Designing a nanobody against a biotin/lipoyl-binding carrier protein

The target was a bacterial biotin/lipoyl-binding carrier protein: MEDGFPVRAELPGTVAAVLVTAGSEVEAGATLVLLDSMKMEIPVLAPRAGHVRRVVVGPGDRLQQGDLVAVLDPALT

The starting nanobody, numbered sequentially along the chain, was: EVQLVESGGGVVQPGGSLRLSCVASRITFPIKYMAWYRQTPGNQRDWLATISLDGSATYADSVKGRFTVSRDNAKNTVYLQMNSLRPEDTALYYCRDLDRNYWGQGTLVTVSS

Backbone model:
Amino acid sequence: MEDGFPVRAELPGTVAAVLVTAGSEVEAGATLVLLDSMKMEIPVLAPRAGHVRRVVVGPGDRLQQGDLVAVLDPALT
Amino acid sequence: EVQLVESGGGVVQPGGSLRLSCVASRITFPIKYMAWYRQTPGNQRDWLATISLDGSATYADSVKGRFTVSRDNAKNTVYLQMNSLRPEDTALYYCRDLDRNYWGQGTLVTVSS
Repeated sequence: MEDGFPVRAELPGTVAAVLVTAGSEVEAGATLVLLDSMKMEIPVLAPRAGHVRRVVVGPGDRLQQGDLVAVLDPALT
Repeated sequence: EVQLVESGGGVVQPGGSLRLSCVASRITFPIKYMAWYRQTPGNQRDWLATISLDGSATYADSVKGRFTVSRDNAKNTVYLQMNSLRPEDTALYYCRDLDRNYWGQGTLVTVSS
């Protein structure tokens, strides 16, 4: 039950790509989003296995450290 | 799996300098993106700088001009040169492999008169 696991940006950057959608199953370490940070392509990684409840960012969004990127649920299947 | 060990922390007076090291081991290929963070009690880890494999670096505004990140790929080591230190720089400093999402144990920096 509960609120799911938030995945937040850990450095500033602009969303270059979103690689998952709601319902995607992910393993720990899977890339959810790519951030463009000053010519560096930094992955936003799933900190745990689960399925994606929601992705709250899209390409072109500018993020600061701490901004919500996605919410994961435990892998139930 | 990668292991990261920070060193070089200590006690310095305001205006002083320190150089931190982050040595990586247990890797089969170089770390593509390494970042430095710091953490004060009760707060999240704040991003400070990122350096890429080719030596290109970016910095948080709070440390730009005072901190310089560099790397020696032959030694699998990343450095953080900290100059013009202020009491608010007191924190536990961590290095982090951004592609493999591993953290070091941290090295403590205390800036006090």

All structures and effects on binding described here were computed rather than measured.

The first candidate combined Ser56Tyr and Thr58Gly in CDR2 with Asn101Met in CDR3. Thr58 had rested against target Met38, while Ser56 and Asn101 only grazed target Met40 and Leu45, respectively. Together the mutations improved predicted binding, and this became the parent sequence. Tyr56 packed on target Met40, and Met101 on target Leu45, Ala46 and Pro47. Gly58 made little contact, but the binder's Trp47 now reached target Met38. Better nonpolar packing probably helped, although this comparison could not apportion the credit.

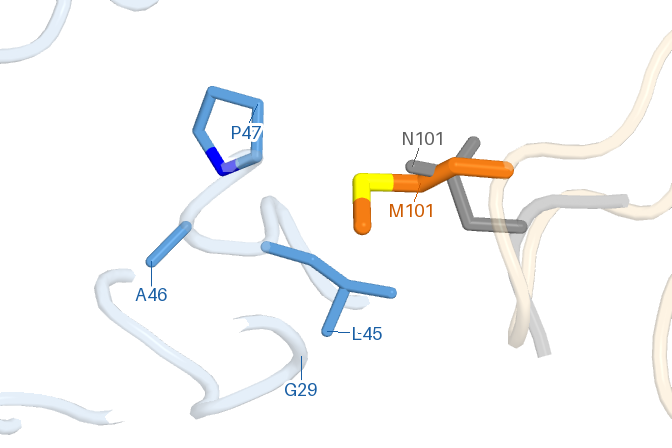
Asn101Met near target Leu45, Ala46 and Pro47, with the old side chain in gray, the new one in orange and target residues in blue. In every panel, a dashed line is a polar contact in that particular model; a bond that most other predictions lack is treated as absent in the text.

Ile51Asp changed a CDR2 residue that scarcely met target Met40. The mutant looked like a large step backward in predicted binding. No reliable binding pose emerged. Since Ile51 had so little contact to lose, the charge may have disturbed the nanobody's own fold.

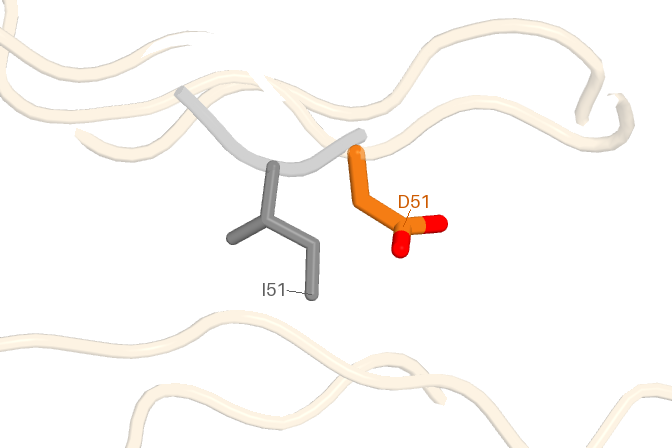
Ile51Asp, with no target residue near enough to be drawn.

Next door, Thr50Asp replaced a side chain that lay against target Met40. The predicted strength of binding shrank sharply, and the binder could not be placed with confidence. Burying a carboxylate beside methionine would probably cost hydration without supplying a compensating partner.

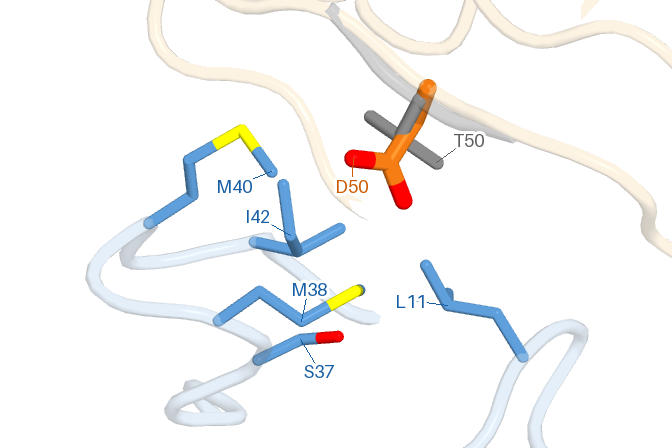
Thr50Asp, overlaid on the parent's pose, near target Leu11, Met38, Met40 and Ile42.

Thr50Ile exchanged the same threonine, with its contact to target Met40, for a hydrocarbon side chain. Predicted affinity stood above that of the parent sequence, and the mutation was kept. Ile50 packed against target Leu11, Met38, Met40 and Ile42. Isoleucine retains threonine's branching but is longer and lacks the hydroxyl, which apparently suited this hydrophobic patch.

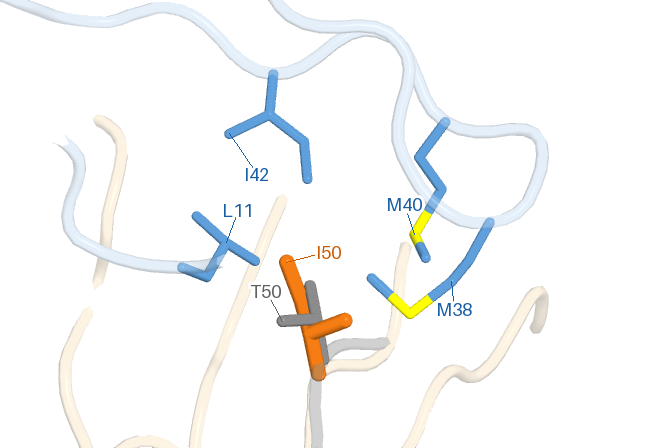
Thr50Ile among target Leu11, Met38, Met40 and Ile42.

Gly58Thr restored the original residue where glycine only brushed target Met38 and Met40. This variant was expected to bind far less tightly than the parent sequence. Thr58 packed on both methionines, and the binder's Tyr37 and Leu98 gained contacts. However, its Ile50, Ser52 and Tyr33 lost their packing on target Met38, Met40 and Pro43, respectively. Glycine probably left room for the rest of the interface to settle.

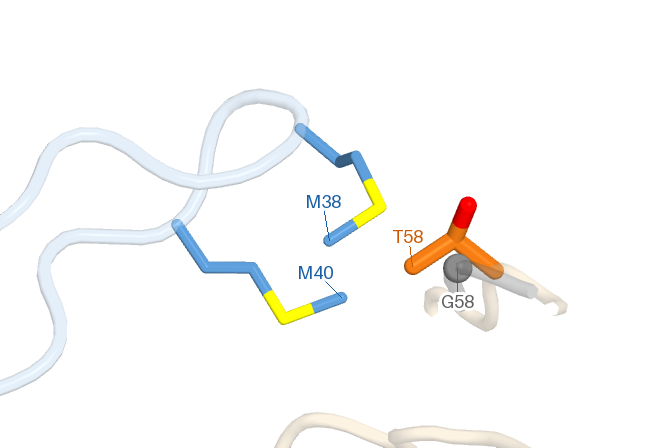
Gly58Thr beside target Met38 and Met40.

The next candidate combined Ile50Trp, Gly58Tyr and Leu98Tyr. Ile50 had occupied the hydrophobic patch, whereas Gly58 lay at its edge and Leu98, in CDR3, lightly touched target Glu10, Ile42 and Leu45. Under these mutations, predicted affinity moved steeply downward. No dependable pose was found. The added rings may have crowded the interface, but none could be blamed individually.

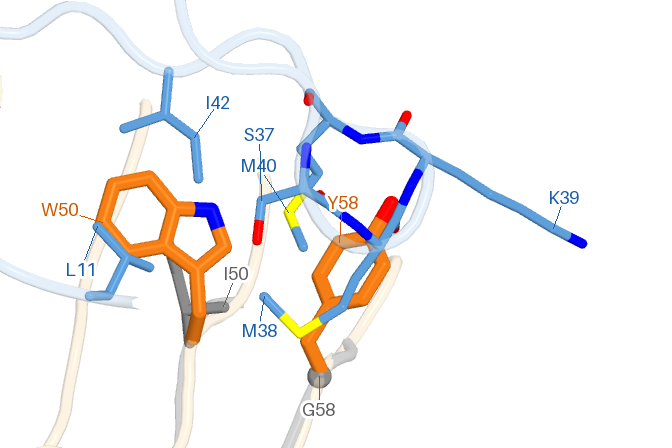
Ile50Trp and Gly58Tyr, overlaid on the parent's pose, near target Leu11, Met38, Met40 and Ile42.

Tyr33Val altered a CDR1 residue that lay along target Met40, Glu41, Ile42 and Pro43 and hydrogen-bonded to the Glu41 backbone. Its predicted effect was to reduce binding greatly. Val33 kept only the contact with target Ile42, and the binder's Ile50 lost target Leu11. Fresh packing by its Tyr37 and Leu98 did not compensate. Valine presumably lacked both the reach and the hydroxyl needed along this target strand.

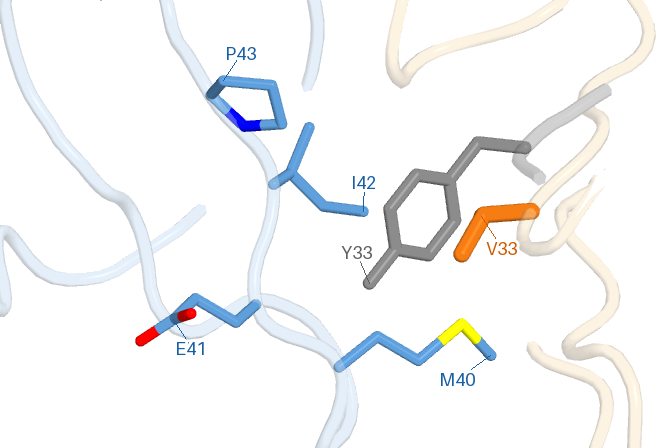
Tyr33Val beside target Met40, Glu41, Ile42 and Pro43.

Met101Asn reverted a side chain that packed on target Leu45 and Pro47. In the prediction, this looked like a major setback. Asn101 made only glancing contact with either residue. Tested alone, the reversion suggested that methionine's long nonpolar chain suited this surface much better than a short amide.

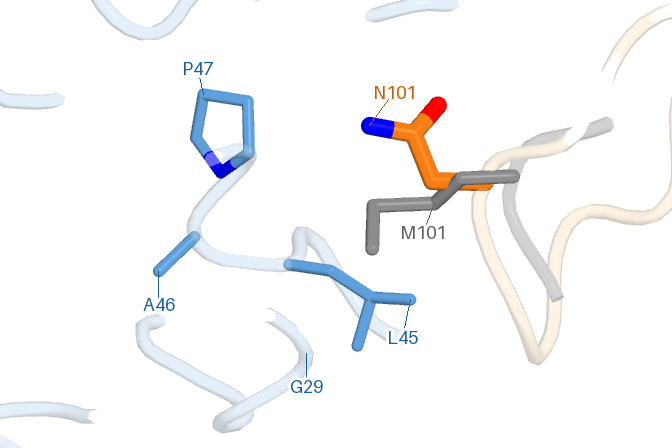
Met101Asn near target Leu45, Ala46 and Pro47.

Tyr59Val changed a CDR2 residue that hardly reached target Met38. The predicted strength of binding grew, and this candidate became the parent sequence. Val59 was just as peripheral, so the contacts did not explain the gain.

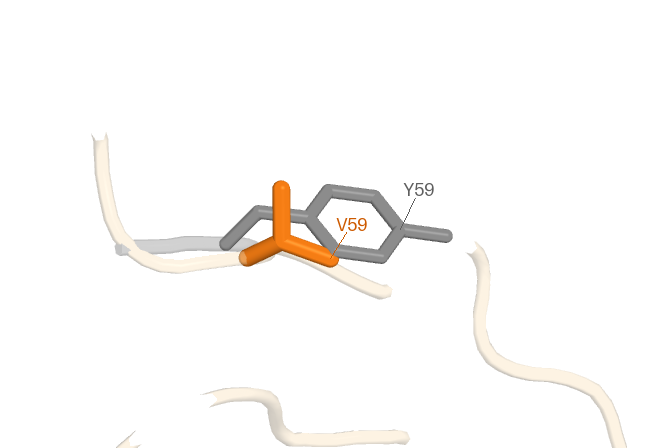
Tyr59Val, with no target residue within drawing range.

Ser52Tyr enlarged a small CDR2 side chain that sat against target Met40. Predicted affinity stood far below that of the parent sequence. The complex had no trustworthy pose, perhaps because the space beside the methionine could not hold a ring.

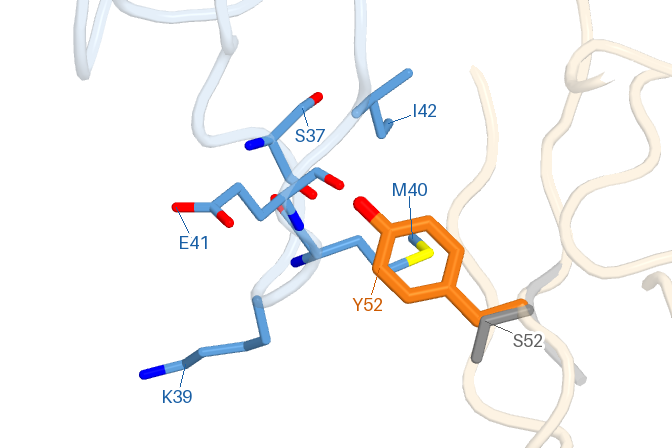
Ser52Tyr, overlaid on the parent's pose, near target Lys39, Met40 and Glu41.

Tyr56Arg replaced the ring that rested on target Lys39 and Met40. The variant was expected to bind about as well as the parent sequence, and it was not adopted. Arg56 still packed on target Met40 and formed a hydrogen bond to the backbone of target Lys39. That bond may have offset the lost ring packing.

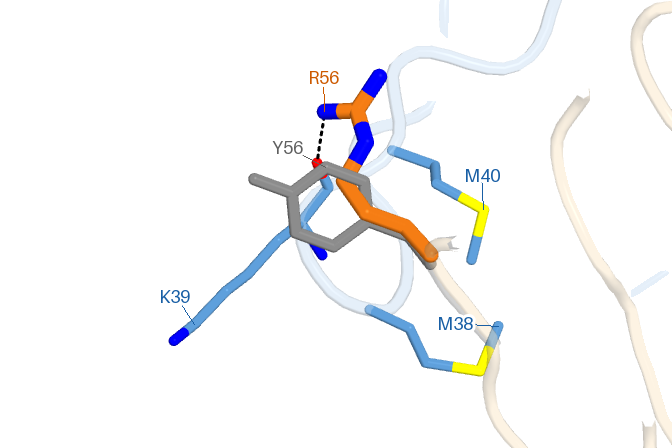
Tyr56Arg beside target Met38, Lys39 and Met40.

Ile50Tyr introduced a ring where isoleucine contacted target Leu11, Met38, Met40 and Ile42. Under this mutation, computed affinity dropped heavily, and no convincing pose remained. Alongside the threonine and aspartate results, this suggested a site that favored nonpolar side chains of limited size.

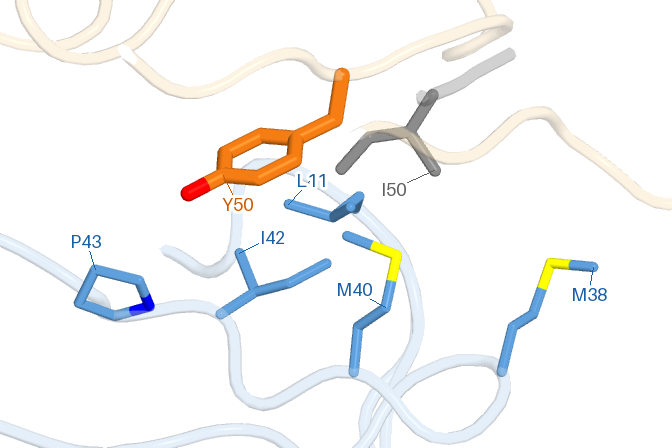
Ile50Tyr among target Leu11, Met38, Met40 and Ile42.

Met101Asn was then tried in the Val59 background, where the methionine covered target Leu45, Ala46 and Pro47. The reversion again weakened predicted binding greatly. Asn101 held no persistent contact with the target, supporting the inference that this patch needed nonpolar cover.

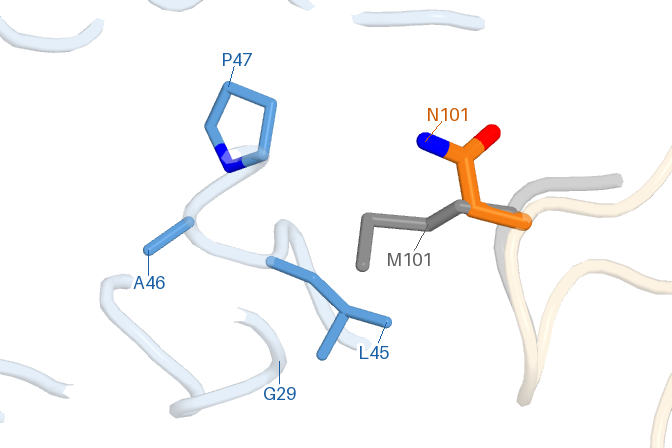
Met101Asn in the Val59 background, near target Leu45, Ala46 and Pro47.

Another candidate combined Tyr56Val with Arg96Gly and Asp99Glu in CDR3. Tyr56 had packed on target Lys39 and Met40, Arg96 had formed a salt bridge with target Glu10, and Asp99 had skimmed target Pro43 and Leu45. The mutant looked much worse in predicted binding. Val56 retained only target Met40, Gly96 had no stable contact, and Glu99 just reached target Leu45. The binder's Tyr33 and Ser52 also lost packing. Losing the Arg96 salt bridge was a plausible cause, even though the binder's Arg45 took over pairing with Glu10, but no mutation was isolated.

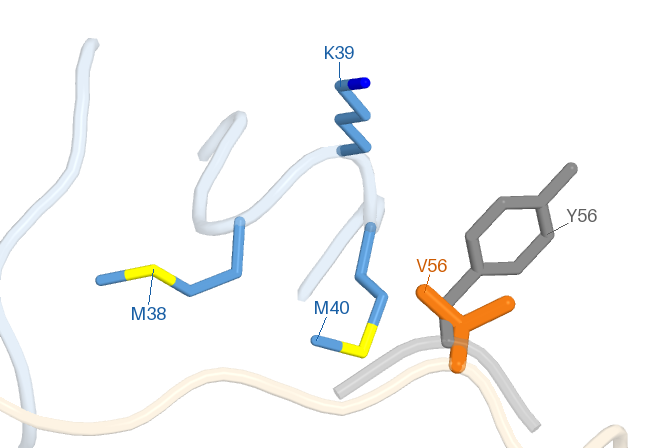
Tyr56Val beside target Met38, Lys39 and Met40.

Asp99Ile replaced the aspartate that lay loosely beside target Pro43 and Leu45. The predicted strength of binding increased, and the mutation was carried forward. Ile99 packed on target Pro43, while the binder's Tyr33 and Met101 gave up packing on target Glu41 and Ala46, respectively. A hydrocarbon probably matched the proline ring better than a carboxylate did.

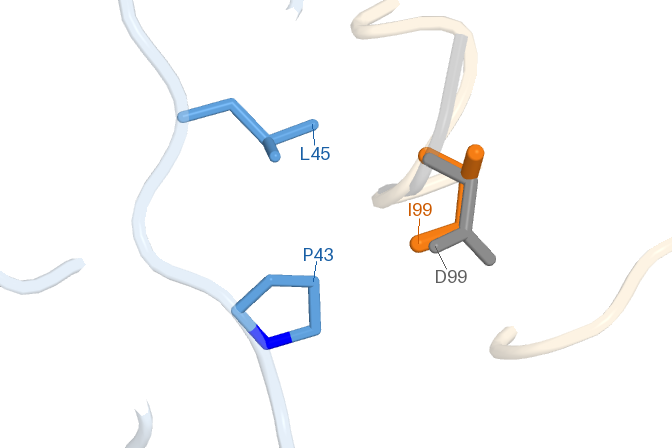
Asp99Ile beside target Pro43 and Leu45.

Ser52Ile placed a branched side chain where serine met target Met40. Predicted affinity fell well below that of the parent sequence, and the pose became uncertain. Since tyrosine had fared similarly, limited space was a likely explanation.

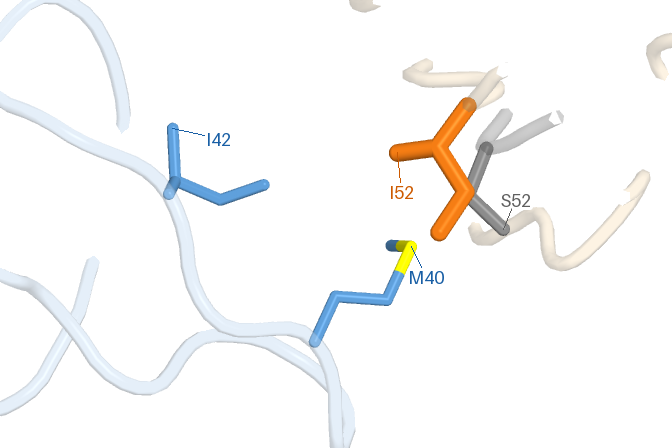
Ser52Ile near target Met40 and Ile42.

The best design carried Thr50Ile, Ser56Tyr, Thr58Gly, Tyr59Val, Asp99Ile and Asn101Met. It had a confidently modelled interface and was predicted to bind far better than the starting nanobody.

Its sequence was: EVQLVESGGGVVQPGGSLRLSCVASRITFPIKYMAWYRQTPGNQRDWLAIISLDGYAGVADSVKGRFTVSRDNAKNTVYLQMNSLRPEDTALYYCRDLIRMYWGQGTLVTVSS

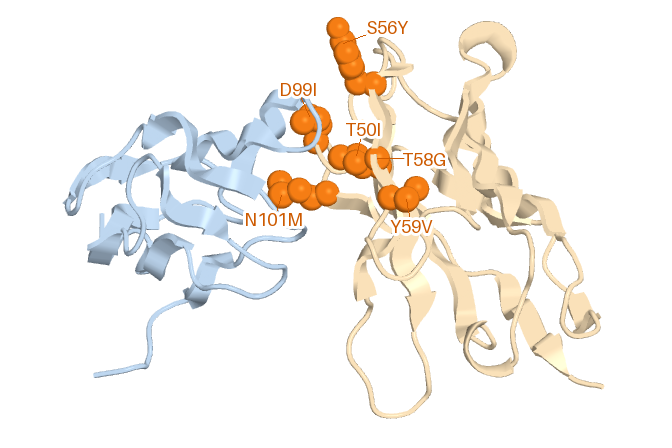
The final complex, with the target in pale blue, the binder in pale orange and side chains that differ from the start as orange spheres.

Overall, the predictions favored closely fitted nonpolar packing on this target. The binder did best with Ile50 against target Leu11, Met38, Met40 and Ile42, Met101 on target Leu45 and Pro47, and Ile99 on target Pro43. Tyr33 supplied both a ring and a hydrogen bond to the target's Glu41 backbone, while binder position 56 accepted tyrosine or arginine beside target Lys39 and Met40.

Around this core, the binder's Arg96 paired with target Glu10. Its framework residues, never varied, added hydrogen bonds from Tyr37 to target Glu10 and from the Arg45 and Trp47 backbones to target Gln65, with Trp47 also covering target Leu11, Pro12 and Met38. The predictions favored keeping the binder's Ser52 and Gly58 small and, for unclear reasons, valine at 59. They disfavored aspartate at binder positions 50 and 51, an aromatic ring at 50, bulk at 52, and shortening Tyr33 to valine or Met101 to asparagine.